Side-chain replacements in a minibinder against a Streptomyces carrier protein

The target is a carrier domain-containing protein from Streptomyces, and the sequence used here may be a single domain of it.

Target sequence: MEQAATGTEETTLTAVRDVVAPLWCEALQVPEVADADDFFALGGHSLAALHVMTTVEQTYQVELGGVRDIWENPTLGEFVAAVAALVTDPAE

The binder is a helical minibinder of 93 residues.

Starting sequence: SNRERVRLIVDFFERFLEDLRDFVDEYIDGGEDINTPEARDAIRFFRRAAEDLEEFAEDIREAARDLDPRDRRRFLRAARDSAREARRLARRL

The site on the target is mostly helical. It offers nonpolar side chains, including F40, L47, L50, V67 and W71, alongside polar H45 and S46 and charged E57, E63 and R68. The binder meets it with two helices, the first carrying positions 8 to 19 and the second positions 41 to 63. All structures and effects on binding described here are computed predictions, presumably reasonable but not measured. Each variant is made from the running best, initially the starting design, and is compared with it.

Would F45→W together with E55→Y help or hurt the interaction with the target? Neither, really, in the prediction, so the starting design stays. Binder W45 keeps the phenylalanine's contacts with target S46, A49, L50 and V67 and adds a hydrogen bond to the backbone of target G66. Binder Y55 rests against target R68, where the glutamate formed a salt bridge. A gain may offset a loss, or both changes may matter little.

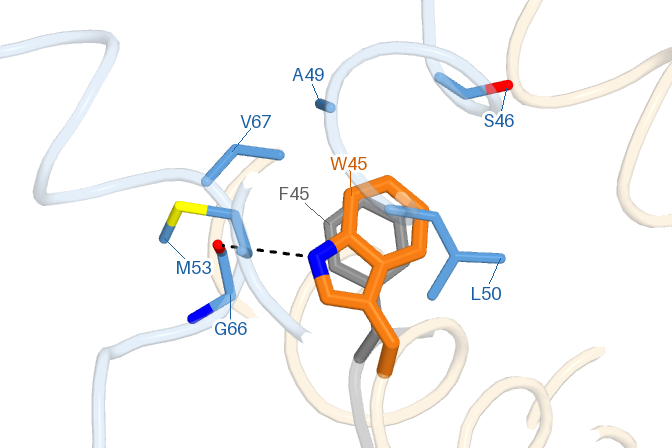
F45→W beside target S46, A49, L50, G66 and V67, with the old side chain in gray, the new one in orange and target residues in blue. Throughout, dashed lines are the polar contacts of just the one model drawn; the description keeps to bonds found in a majority of the models.

Does D52→S raise, lower or preserve binding to the target? It is predicted to preserve it, and is not carried forward. Binder D52 makes a salt bridge with target R68 and a hydrogen bond to its backbone, whereas serine only grazes target G65 and R68. Binder R48 meanwhile gains a salt bridge with target E63, which may compensate.

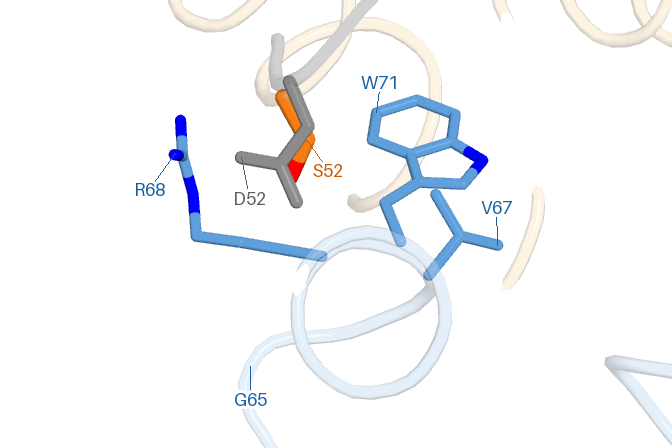
D52→S beside target G65, V67, R68 and W71.

Does F13→W with R48→H leave binding intact? Yes, predicted binding is essentially untouched, and the running best stays as it is. Binder W13 keeps the contact with target W71 and also reaches target V67. Histidine at binder position 48 gives up arginine's hydrogen bond to the backbone of target G65, but also removes a positive charge from beside target R68. These effects may roughly balance.

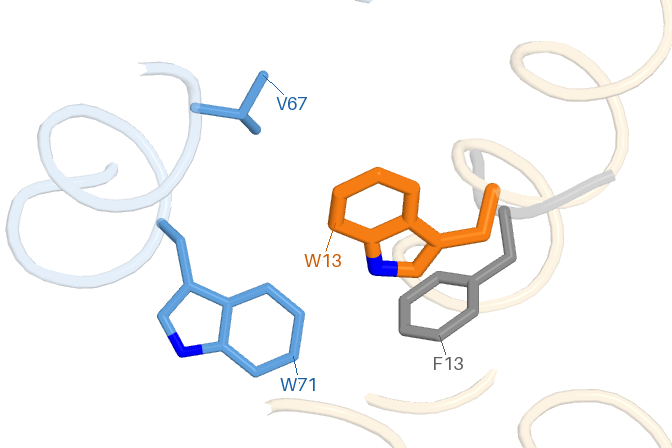
F13→W beside target V67 and W71.

What is the expected binding outcome of F12→L with D19→S? Probably diminished binding, as computed, and the pair is dropped. In the running best, binder F12 lies among target F40, H45, S46 and V67, while binder D19 hydrogen-bonds to target S46 and touches L47. The variant cannot be placed reliably on the target. Either the lost ring or the lost carboxylate could be responsible.

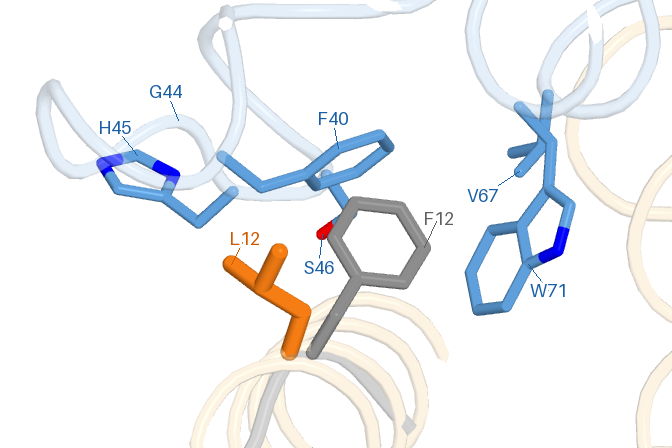
F12→L, laid onto the earlier design's pose, among target F40, H45, S46 and V67.

Is A42→M with F56→E likely to strengthen binding? No, it is predicted to weaken it, and neither replacement is kept. Binder A42 only brushes target L50, but binder F56 lies against target V67, R68 and W71. A carboxylate is plausibly a poor neighbor for valine and tryptophan, although the larger methionine may also interfere. The variant's position is too uncertain to tell.

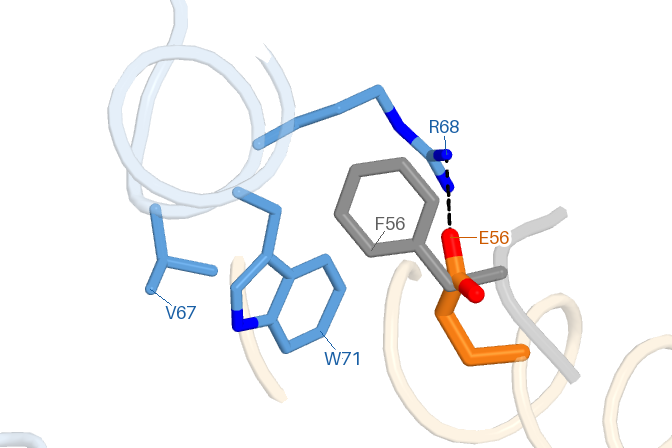
F56→E beside target V67, R68 and W71.

Should D19→V be prioritized when choosing which binders to make? No, set it aside; predicted binding falls. Valine has no side-chain oxygen to take over the hydrogen bond from binder D19 to target S46, and no dependable arrangement of the complex emerges. This suggests that the polar contact matters, even with the target's nonpolar L47 next door.

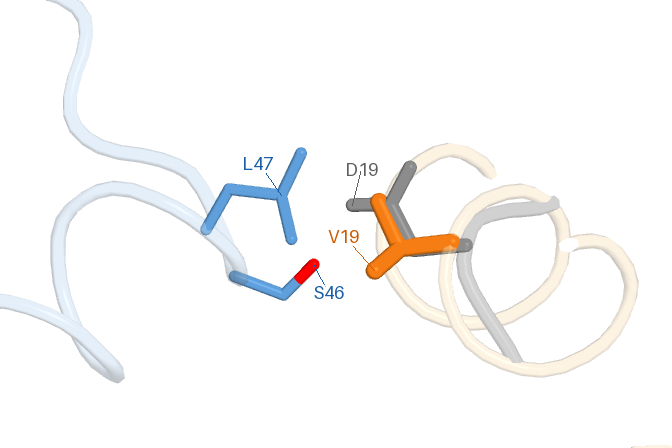
D19→V, laid onto the earlier design's pose, beside target S46 and L47.

Would F16→N help or hurt the interaction with the target? Hurt, according to the prediction, so the binder keeps F16. Its ring sits against target S46, and with the small, polar asparagine the binder's placement becomes uncertain. The ring probably fills more useful space than its short list of target partners implies.

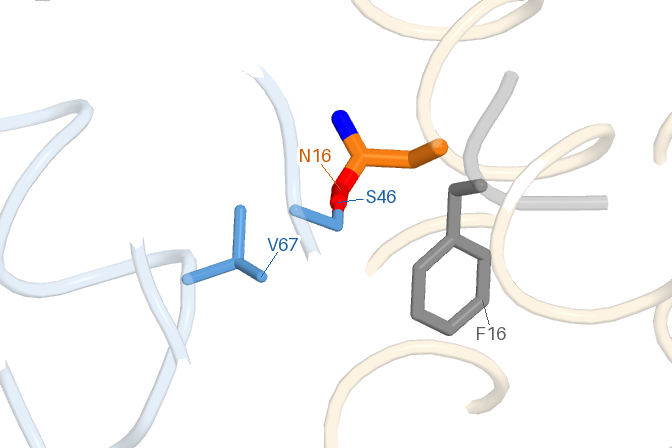
F16→N beside target S46 and V67.

Does F16→Q raise, lower or preserve binding? It lowers predicted binding and is discarded. Glutamine reaches further than asparagine, yet the complex again lacks a trustworthy geometry. Extra length evidently cannot stand in for the ring against target S46, which points to a need for nonpolar bulk.

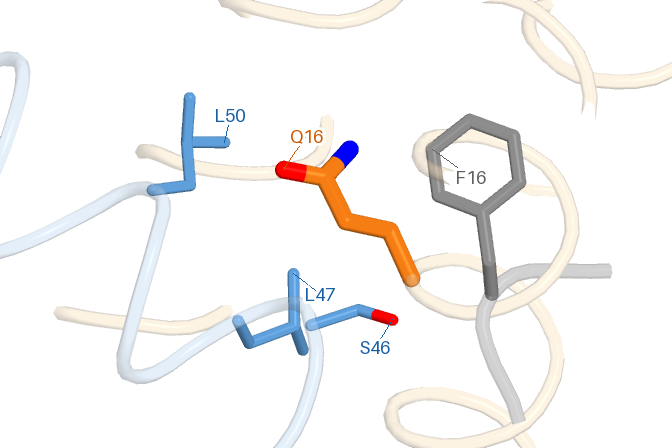
F16→Q beside target S46, L47 and L50.

Does F12→N leave binding intact? No, it is expected to impair binding, and binder F12 remains. A small amide is unlikely to cover the surface that the ring spans across target F40, H45, S46 and V67, and it is costly to bury. That is an inference from the old contacts, since the new ones cannot be assigned reliably.

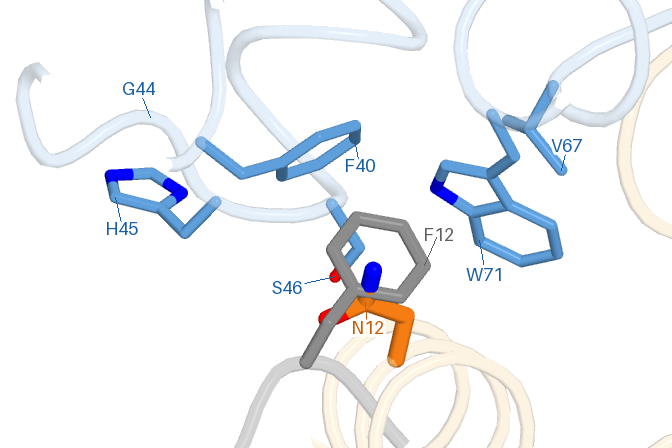
F12→N among target F40, H45, S46 and V67.

What is the expected binding outcome of A63→R? Improved binding is predicted, and this variant becomes the running best. Binder A63 has no consistent contact with the target, whereas the long, positive arginine forms a salt bridge with target E72. Elsewhere, binder L8 gains target F40 and binder F12 gains target G44 and A49, while binder F56 loses target R68. The benefit plausibly comes from extending the interface to a region that alanine cannot reach.

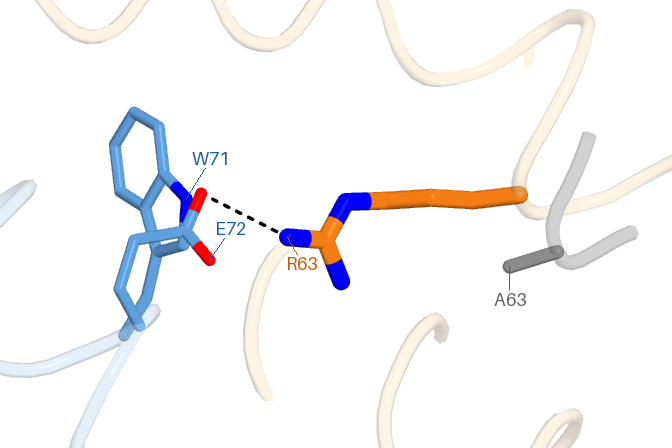
A63→R beside target W71 and E72.

Is F45→I with R48→N likely to strengthen binding? No, it weakens modelled binding, and the running best stands. Binder I45 still touches target L50 and M53 but loses the ring's contacts with target S46, A49 and V67. Binder N48 hardly reaches target G65, whose backbone the arginine hydrogen-bonded. Binder F12 also loses target S46 and A49, though some contacts appear elsewhere. The shorter side chains may leave this region underfilled, but their effects cannot be separated.

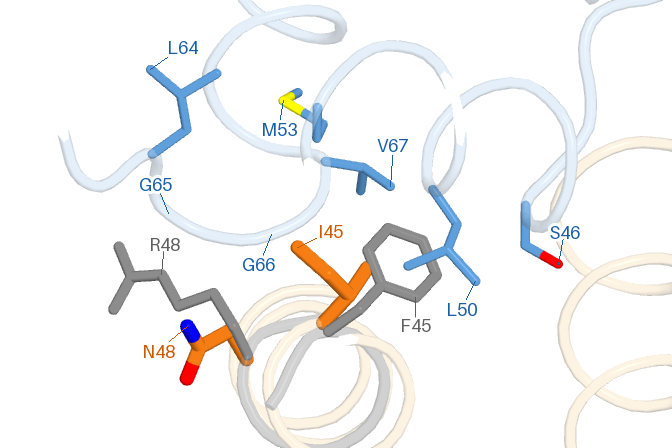
F45→I and R48→N beside target S46, L50, M53, G65 and V67.

Should L8→E with F12→Y be prioritized? No, pass over it; predicted binding falls. Glutamate at binder position 8 loses leucine's contacts with target F40 and A41. Binder Y12 hydrogen-bonds to target D38 and touches F40 and W71, leaving target G44, H45, S46, A49 and V67. The whole binder shifts, gaining hydrogen bonds to the target backbone while its I9 parts from target W71. The new polar contacts apparently do not repay the lost packing, whichever replacement drives the shift.

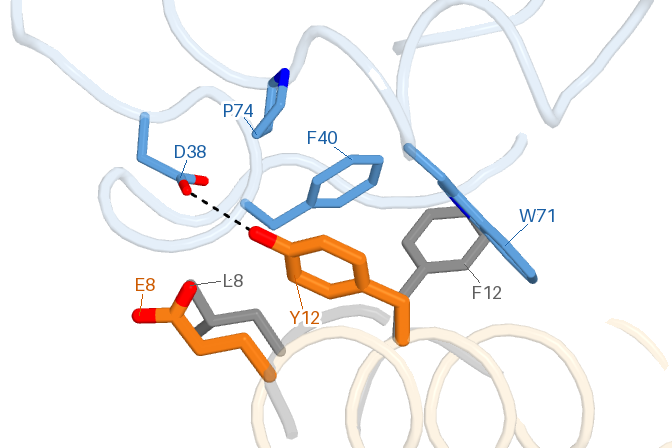
F12→Y and L8→E near target D38, F40, W71 and P74, with the old binder laid onto the new pose.

Would L8→F help or hurt the interaction? Hurt, as modelled, so the leucine stays. Both side chains touch target F40 and A41, and the contacts do not explain the decline.

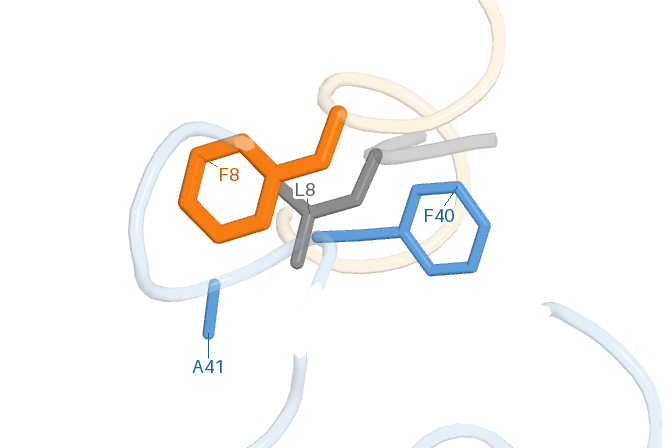
L8→F beside target F40 and A41.

Does R15→N with F56→L raise, lower or preserve binding? It raises predicted binding, and both replacements join R63 in the running best. Binder N15 settles against target H45, which arginine only skimmed, and binder L56 keeps the contact with target W71. Binder D19 gains target L47, binder A49 gains target V67, and binder R48 hydrogen-bonds to the backbone of target L64, while binder L8 and F12 shed some contacts. Smaller side chains may let the helices seat better, but neither replacement can be credited alone.

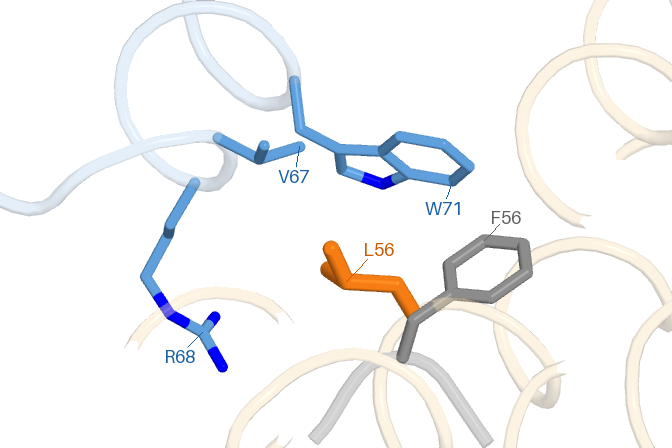
F56→L beside target V67, R68 and W71.

Does L8→D leave binding intact? Yes, computed binding is about the same, and the running best retains L8. Aspartate touches target F40, where leucine touched target A41. A nonpolar side chain therefore seems not to be essential at this binder position.

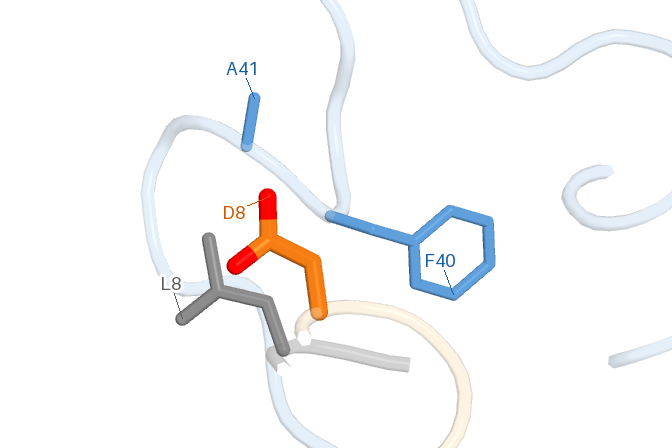
L8→D beside target F40 and A41.

What is the expected binding outcome of F46→S with R63→F? Greatly diminished binding is predicted, and the pair is rejected. In the running best, binder R63 lies against target W71, while binder F46 makes only glancing contact with target S46. The variant has no reliable placement. F46 may mainly support the binder's own fold, which serine would do poorly, but the loss of the favorable arginine could matter as well.

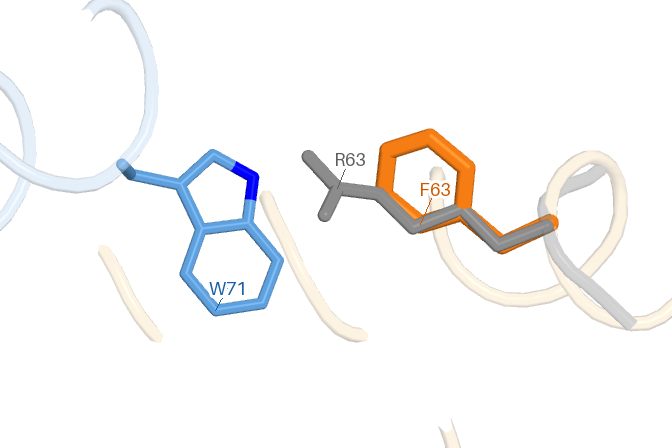
R63→F, laid onto the earlier design's pose, beside target W71.

Is I9→L with L56→M likely to strengthen binding? Yes, the prediction says so, and this variant becomes the running best. Binder L9 touches target F40 and W71, just as isoleucine did. Binder M56 keeps target W71 and adds V67, suggesting that a flexible, unbranched side chain spans this nonpolar patch well. The change in shape at position 9 may also contribute.

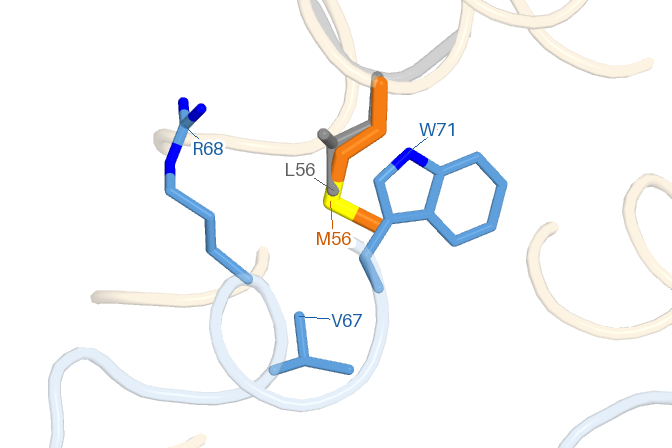
L56→M beside target V67, R68 and W71.

Should F16→S with M56→Y be prioritized? No, leave it out; predicted binding falls steeply. Binder S16 exchanges the ring's packing against target S46 for a hydrogen bond to its backbone. Binder Y56 keeps target W71 but trades V67 for R68. Binder N15 and R48 lose their hydrogen bonds to the backbones of target S46 and L64, respectively, and binder D41 leaves target T54. The result fits the other polar replacements at position 16, though tyrosine may add to the damage.

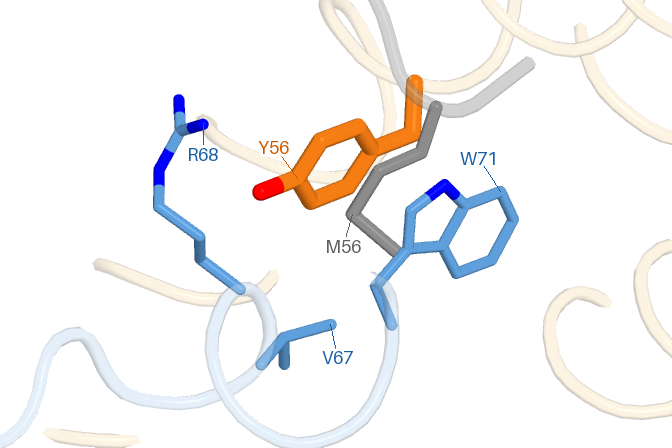
M56→Y beside target V67, R68 and W71.

The best design overall carries I9→L, R15→N, F56→M and A63→R. It is predicted to bind far better than the starting design, and its interface is modelled with confidence.

Final sequence: SNRERVRLLVDFFENFLEDLRDFVDEYIDGGEDINTPEARDAIRFFRRAAEDLEEMAEDIRERARDLDPRDRRRFLRAARDSAREARRLARRL

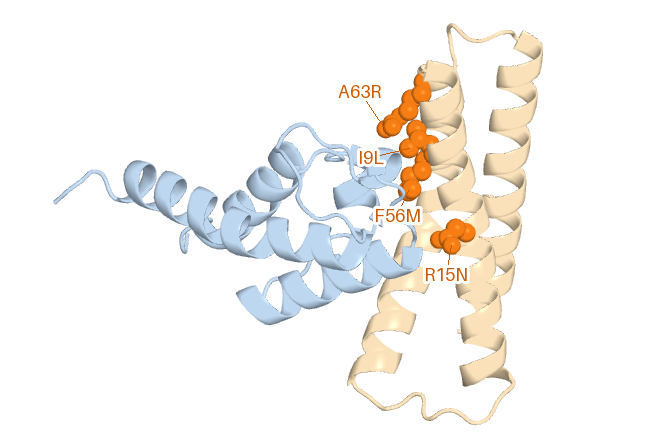
The whole final complex, with the target in pale blue, the binder in pale orange and the side chains that differ from the start as orange spheres.

The predictions favor a binder that covers the target's nonpolar surface while offering hydrogen bonds around target H45 and S46. On the binder's first helix, that means phenylalanine at 12 and 16 and aspartate at 19, each supported by replacements made alone. Asparagine at 15, which hydrogen-bonds to target H45 and S46, and leucine at 9 are favored as members of pairs.

On the second helix, the predictions favor arginine at 63, near target W71 and E72. With less certainty, because the evidence comes from pairs, they favor an aromatic ring at binder position 45, over target S46, A49, L50 and V67, and methionine or leucine at binder position 56, against target W71. The salt bridges from binder D52 and E55 to target R68 appear individually negotiable.

The predictions argue against small polar side chains at binder positions 12 and 16, valine at 19 and phenylalanine at 8. They also disfavor the pairs that put leucine or tyrosine at 12, glutamate or tyrosine at 56, or serine at 46 with phenylalanine at 63. In these models, a new hydrogen bond does not make up for lost aromatic packing around target S46.